# Exploring an antibody interface with a DUF2442 protein

The target is a DUF2442 domain-containing protein, or possibly one domain of it: MGKLNIDIVATPVFNNNVCIDLLFEDGTRFYDKDHGIDFDLVIKEGPGGGWPNIDLRGSKEEVRAWLEANEWEDIDWMMEDWEE

Its site combines a glycine-rich loop, exposed hydrophobic side chains and several acidic residues.

The binder starts as this antibody Fv: VH: QVQLVQSGAEVKKPGASVKVSCKASGYTFTDSITNWMRQAPGQGLEWMGWIYSYNGRTTYADKFQGRVTFTLDTSISTAYMELSRLRSDDTAVYYCARKGEGGPGLAYWGQGTLVTVSS VL: DVVMTQSPLSLPVTLGQPASISCRSSQSPSHPLLRRLRHWYLQKPGQSPQLLIYLLSNRFSGVPDRFSGSGSGTDFTLKISRVEAEDVGVYYCMQILNLRITFGQGTKLEIK

Predicted complex (target, then binder):
Amino acid sequence: MGKLNIDIVATPVFNNNVCIDLLFEDGTRFYDKDHGIDFDLVIKEGPGGGWPNIDLRGSKEEVRAWLEANEWEDIDWMMEDWEE
Amino acid sequence: QVQLVQSGAEVKKPGASVKVSCKASGYTFTDSITNWMRQAPGQGLEWMGWIYSYNGRTTYADKFQGRVTFTLDTSISTAYMELSRLRSDDTAVYYCARKGEGGPGLAYWGQGTLVTVSS
Amino acid sequence: DVVMTQSPLSLPVTLGQPASISCRSSQSPSHPLLRRLRHWYLQKPGQSPQLLIYLLSNRFSGVPDRFSGSGSGTDFTLKISRVEAEDVGVYYCMQILNLRITFGQGTKLEIK
């Protein structure tokens, strides 16, 4: 179990001031197809008014599979920042 | 009406520290990121880092890591930047900035604080 | 470290003529949609920078429609269709990557 920090193009979804999901631009949500992983919201909007920043949490293999399924590029290079 | 008001100009000797304040009004301070930039005379903009008012999380540009510290006083909606072990090449105008309400991008900038480091 | 290469650094333009400023980033975000986190600022003489273009192509409030932005991959461009006297100043591109901000070196636009 570990984590990978990423910026992500999504809108955080809140219930009672707790982030419970992410809404993507195509209308789907993180938990619609999570590949067995979770996320934590780190920053809801980036420093220049950009997109949220999150920690993906799970096994290294599950997080990699999620990245592959969601059109991320250079995944081997990204996984160098993996934290156990 | 969002407004960022910075503290006044400072003159410092090499080896000293400087602390610049950035007071915010007209927005929710506790849920915002304050960015810090500087601009040496005749030079371009240089990002120094940011602080998140919600939880005090910071990120510092590598160049300033170990010399710069960002802090908050949420009771007066103020962010601070402290730069230590000053050198003559730290002479610059220092800016705070944050995103606007109408979307991303740094829409609100402080007026700038000139810090002069000279022997 | 991300390096932003802005060109030209000096841009003398005849009043009423078009101008174009480009930026190239040494790193692109690992997701295509994140490449939209690119903005443009104008710093007029003696002033703080002001936002012109956000998210690659959106004009900030009050920015005239003669300003436009575009880009793909590592490259993005600001265009002014007809330069006016009030457009004089230094233009900065900006990218956000992994919660870090990088500015270009600036392009000084002058009327020749």

Every structure and outcome here is computed, with nothing measured at the bench. Numbering is sequential along each chain. Binder residues carry VH or VL, and all others belong to the target. Each mutant is built on the running best and compared with it.

## VL Ser28Gly and VL Asn98Lys

VL Ser28 has no steady contact, while the VL Asn98 backbone hydrogen-bonds to Asp7. Do these substitutions compromise binding?

No, they strengthen predicted binding and are carried forward. VL Gly28 grazes Trp77, while VL Lys98 lies against it and forms a salt bridge with Asp81. Lysine plausibly suits this helix by offering both a hydrocarbon stem and a positive tip.

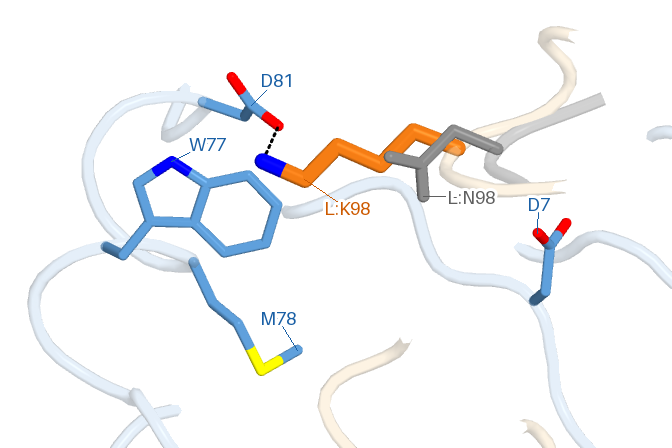
VL Asn98Lys near Trp77 and Asp81, with the old side chain gray, the new orange and target residues blue. Throughout, dashed lines are the polar contacts of just the one model drawn; the discussion ignores those that don't recur across predictions.

## VH Arg57Tyr, VL Ser30Tyr and VL Leu99Val

VH Arg57 touches Val42; VL Ser30 meets Trp72, Glu73 and Met78; VL Leu99 spans Ile43, Pro47 and Asn53. What happens with two tyrosines and a valine?

Predicted binding deteriorates. VL Tyr30 adds Asp74, but VH Tyr57 only brushes Val42, and VL Val99 loses Ile43, perhaps for lack of reach.

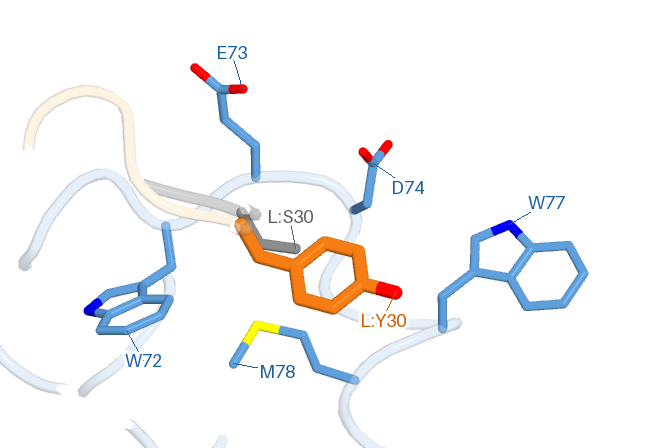
VL Ser30Tyr beside Trp72, Asp74 and Met78.

## VH Asp31Phe and VL His31Asn

VH Asp31 forms a salt bridge with Lys44. VL His31 rests on Trp72 and hydrogen-bonds to the Asn70 backbone. Does this mutant gain or lose affinity?

It loses predicted affinity. Both replacements keep their packing, so the missing salt bridge and hydrogen bond are the likely costs.

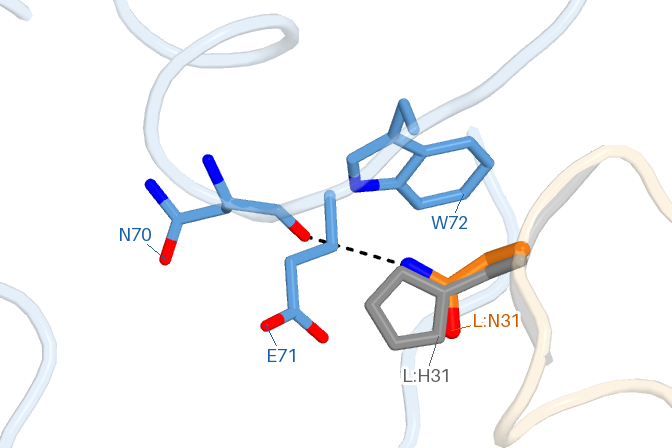
VL His31Asn beside Asn70 and Trp72.

## VL His31Asp and VL Leu97Phe

VL His31 holds Asn70 and Trp72, and VL Leu97 touches Trp77. Do aspartate and phenylalanine make a better or a worse binder?

A far worse one, by prediction. The pose is too uncertain to read contacts from, though aspartate might be repelled by this acidic stretch.

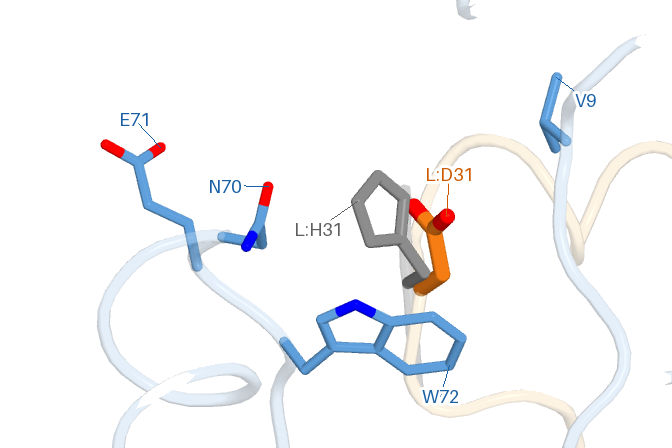
VL His31Asp with Asn70, Glu71 and Trp72.

## VH Ile33Phe and VL Ser30Gly

VH Ile33 covers Ile43, Gly46 and Pro47. VL Ser30 touches Trp72 and Met78 and bonds to the Glu73 backbone. The effect on binding?

A predicted improvement, so both substitutions stay. VH Phe33 covers the same patch, perhaps more fully. VL Gly30 keeps only the backbone-to-backbone bond, suggesting that a side chain is dispensable there.

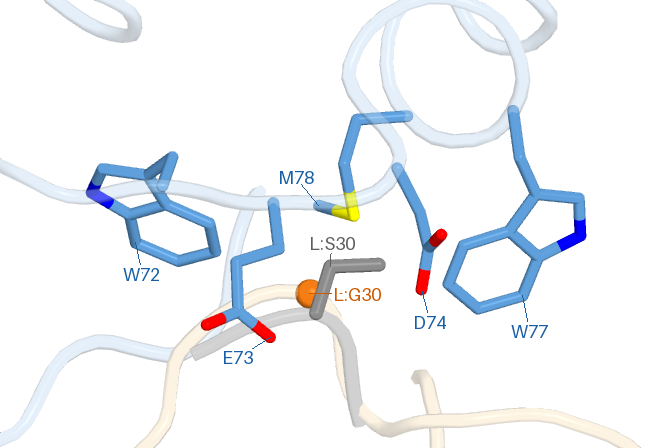
VL Ser30Gly beside Trp72, Glu73 and Met78.

## VH Leu106Tyr and VL Leu97Pro

VH Leu106 skims Pro47 and Gly48, and VL Leu97 leans on Trp77. Do tyrosine and proline compromise binding?

No, predicted binding is about level, and the running best stands. VH Tyr106 bonds to the Pro47 backbone, but VH Asn35 stops doing so, and VL Pro97 hardly reaches Trp77. Gains and losses may cancel.

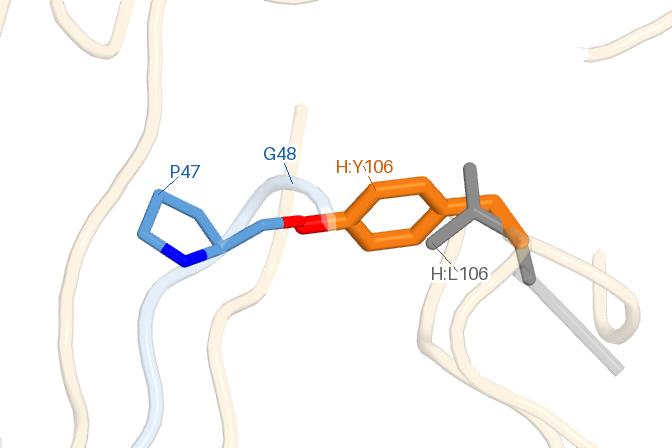
VH Leu106Tyr beside Pro47 and Gly48.

## VH Pro104Leu, VL Leu34Ile and VL Leu37Asp

VH Pro104 touches Gly49 and Gly50; VL Leu34 meets Asp7, Val9 and Trp72; VL Leu37 contacts Trp51. What happens when all three change?

Predicted binding deteriorates sharply. VH Leu104 trades packing for a backbone bond to Gly49, and VL Ile34 loses Val9. VL Asp37 still meets Trp51, where burying a charge is probably costly.

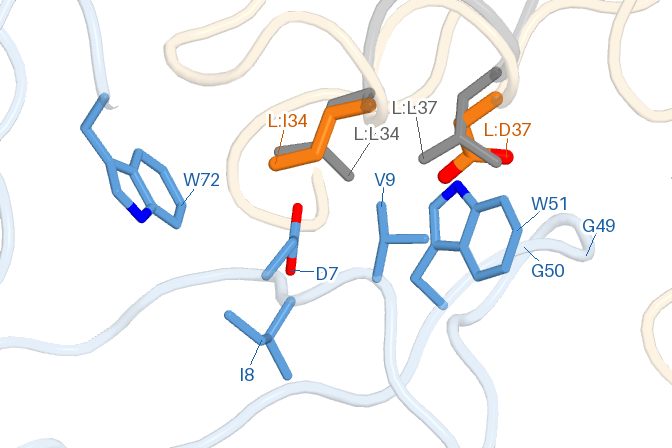
VL Leu34Ile and VL Leu37Asp among Asp7, Val9, Trp51 and Trp72.

## VH Leu106His and VL Lys98His

VH Leu106 grazes Pro47 and Gly48, while VL Lys98 engages Asp7, Trp77, Met78 and Asp81. Is affinity gained or lost with two histidines?

Much predicted affinity is lost. VH His106 bonds to the Pro47 backbone, but VL His98 gives up Met78, the Trp77 backbone bond and the Asp81 salt bridge. Shorter and mostly neutral, histidine seems a poor stand-in for lysine.

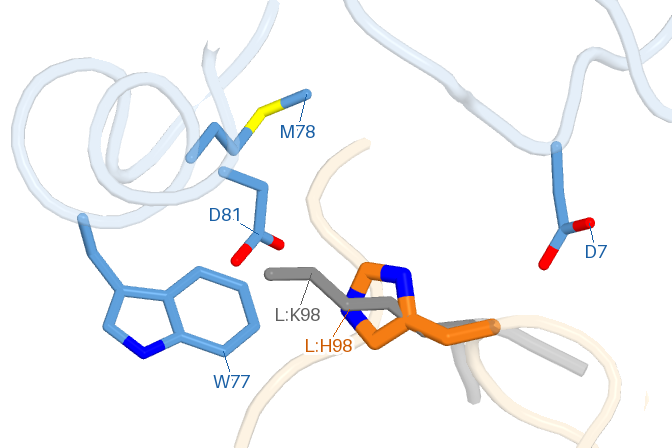
VL Lys98His near Trp77, Met78 and Asp81.

## VL Leu55Tyr and VL Leu99Tyr

VL Leu55 touches Trp51, and VL Leu99 spans Ile43, Pro47 and Asn53. Do tyrosines make a better or a worse binder?

The modelled binder is far worse. VL Tyr55 keeps Trp51, but VL Tyr99 loses Ile43, as valine did. Leucine's shape may matter more than size alone.

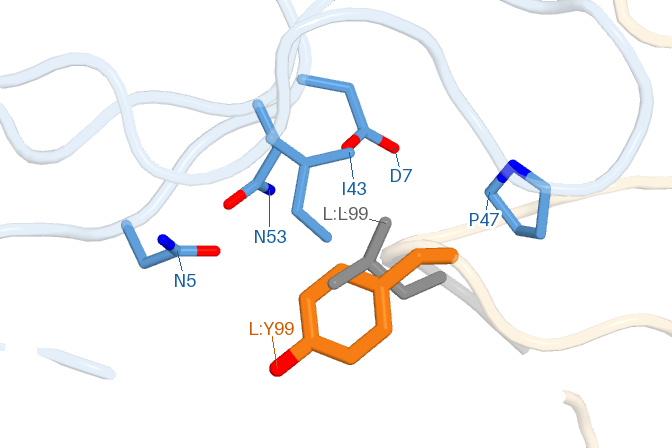
VL Leu99Tyr near Ile43, Pro47 and Asn53.

## VH Leu106Ser and VL Ile101Leu

VH Leu106 lightly contacts Pro47 and Gly48, and VL Ile101 has no steady partner. What do serine and leucine do to binding?

They improve it in the prediction, and both are kept. Neither new residue steadily touches the target, so the contacts don't explain the gain.

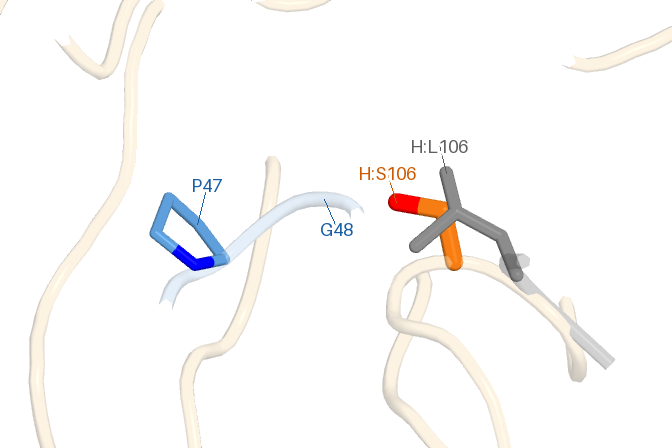
VH Leu106Ser with Pro47 and Gly48.

## VH Trp50Val and VL His31Ile

VH Trp50 rests on Pro47, and VL His31 engages Asn70 and Trp72. Does replacing these rings compromise binding?

Yes, predicted binding suffers badly. The replacements still touch Pro47 and Trp72, but the pose shifts and the Asn70 hydrogen bond disappears. That bond, which isoleucine's side chain cannot make, may help position the loop.

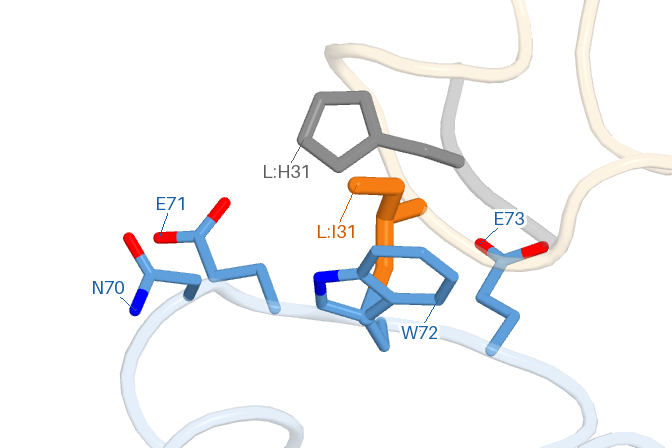
VL His31Ile beside Asn70 and Trp72.

## VL Gln27Trp, VL Gly28Val and VL Leu55Thr

VL Gln27 lies against Trp77, VL Gly28 brushes Asp74 and Trp77, and VL Leu55 now touches Gly49. What happens with this trio?

Binding is expected to deteriorate. VL Trp27 keeps Trp77, VL Val28 grazes it, and VL Thr55 meets Trp51. VL Lys98 loses its bond to the Trp77 backbone, possibly through crowding.

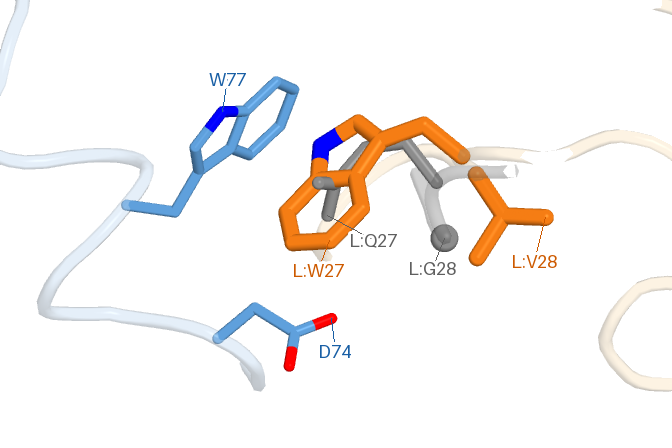
VL Gln27Trp and VL Gly28Val near Asp74 and Trp77.

## VH Ser106Gly and VL Leu55Asn

VH Ser106 makes no lasting contact, and VL Leu55 touches Gly49. Does this mutant gain or lose affinity?

Neither: predicted affinity is about unchanged, and the running best stands. VH Gly106 remains unengaged, and VL Asn55 skims Gly49 and Trp51. VL Leu37 picks up Gly49, which may compensate.

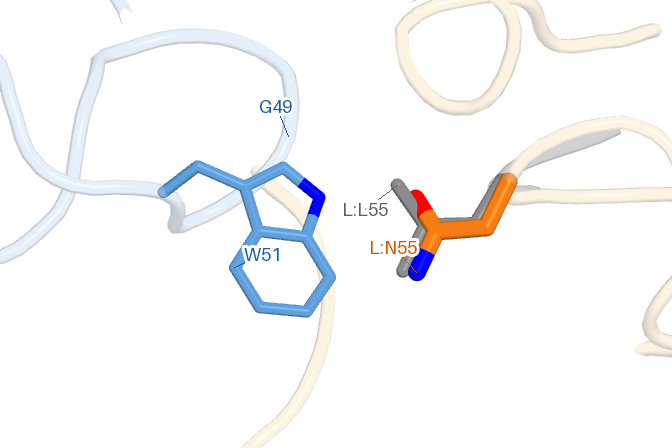
VL Leu55Asn near Gly49 and Trp51.

## VH Asn55Asp, VH Gly102Glu and VL Leu37Tyr

Neither VH residue has a steady contact, while VL Leu37 touches Gly48 and Trp51. Is this mutant a better or a worse binder?

It is predicted to be better, and all three substitutions stay. VL Tyr37 spreads across Asp7, Gly48, Gly49 and Trp51, while the new acids find no steady partner. A broad ring plausibly suits the exposed glycine backbone, though its contribution isn't isolated.

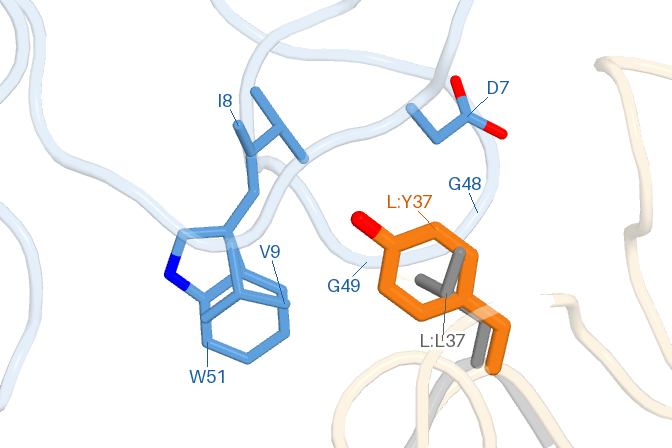
VL Leu37Tyr among Asp7, Gly48, Gly49 and Trp51.

## VL Pro32Leu and VL Ile96Leu

VL Pro32 sits against Glu73, and VL Ile96 against Gly48. The effect of two leucines?

They greatly impair predicted binding. VL Leu96 adds Pro47, but VL Leu32 lets go of Glu73. Proline's rigidity may be what keeps this loop in shape.

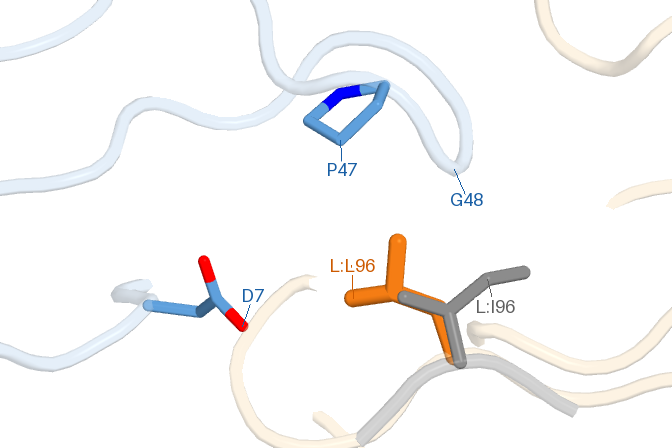
VL Ile96Leu near Pro47 and Gly48.

## VL Gly30Leu, VL Pro32Glu and VL Leu99Pro

VL Gly30 and VL Pro32 both engage Glu73, and VL Leu99 spans Ile43, Pro47 and Asn53. Do these substitutions compromise binding?

Yes, computed binding falls steeply. VL Leu30 adds Trp72, Trp77 and Met78, but VL Pro99 retains only Pro47. VL Glu32 loses Glu73, perhaps through charge repulsion as well as lost rigidity.

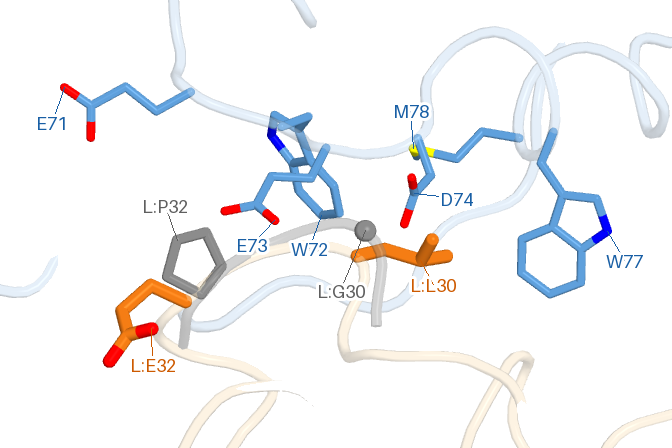
VL Gly30Leu and VL Pro32Glu near Trp72, Glu73, Trp77 and Met78.

## VH Tyr52Arg, VL Leu33Gly and VL Tyr37His

VH Tyr52 touches Ile43, VL Leu33 touches Val9, and VL Tyr37 covers Asp7, Gly48, Gly49 and Trp51. What happens when they are replaced?

Predicted binding deteriorates greatly. VH Arg52 trades Ile43 for a bond to the Val42 backbone, VL Gly33 merely skims Val9 and Trp51, and VL His37 contacts only Gly50. Lost hydrophobic packing is the likely cost.

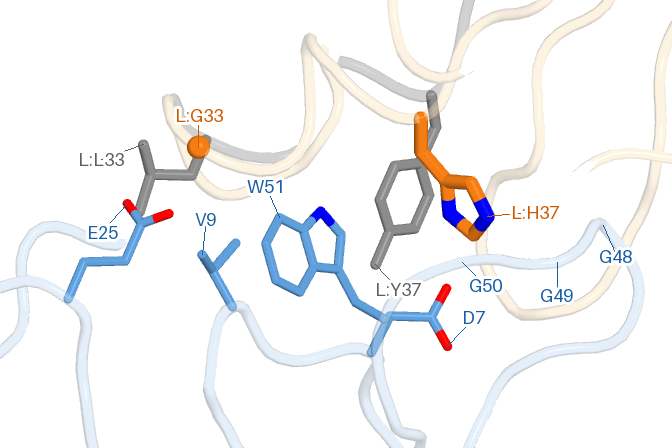
VL Tyr37His and VL Leu33Gly near Val9, Gly50 and Trp51.

## What this target wants from a binder

The overall best carries VH Ile33Phe, VH Asn55Asp, VH Gly102Glu and VH Leu106Ser, together with VL Ser28Gly, VL Ser30Gly, VL Leu37Tyr, VL Asn98Lys and VL Ile101Leu. It is predicted to be far better than the start, with a confidently modelled interface.

Its sequence is: VH: QVQLVQSGAEVKKPGASVKVSCKASGYTFTDSFTNWMRQAPGQGLEWMGWIYSYDGRTTYADKFQGRVTFTLDTSISTAYMELSRLRSDDTAVYYCARKGEEGPGSAYWGQGTLVTVSS VL: DVVMTQSPLSLPVTLGQPASISCRSSQGPGHPLLRRYRHWYLQKPGQSPQLLIYLLSNRFSGVPDRFSGSGSGTDFTLKISRVEAEDVGVYYCMQILKLRLTFGQGTKLEIK

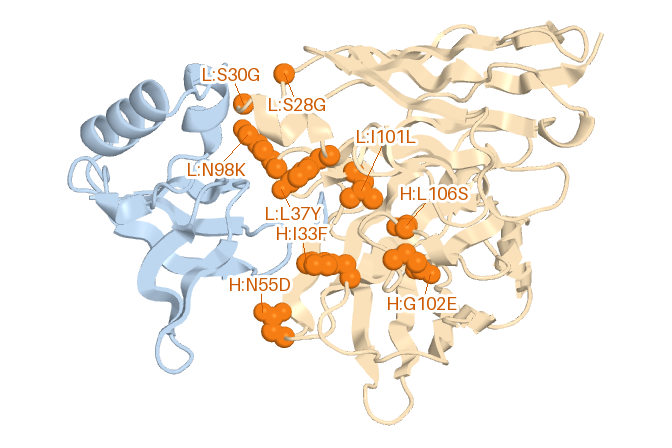
The final complex, with the target pale blue, the binder pale orange and side chains that differ from the start as orange spheres.

Because the substitutions come in groups, preferences at single positions are inferences. Along the target's acidic stretch, the predictions favor a long, positive side chain at VL 98 to cross Trp77 and reach Asp81. They also favor glycine at VL 30 and proline at VL 32 beside Glu73, with histidine at VL 31 bonding to Asn70 while resting on Trp72.

Around the glycine-rich loop, they favor well-fitted packing: tyrosine at VL 37 over Gly48, Gly49 and Trp51, and phenylalanine at VH 33 and leucine at VL 99 against Ile43 and Pro47. Aromatic rings at VH 50 and VH 52 and leucines at VL 33 and VL 34 appear worth keeping.

The predictions discourage bulk at VL 30, acids at VL 31, VL 32 or VL 37, and replacements at VL 99 that abandon Ileu43's patch, even when a mutant gains contacts elsewhere.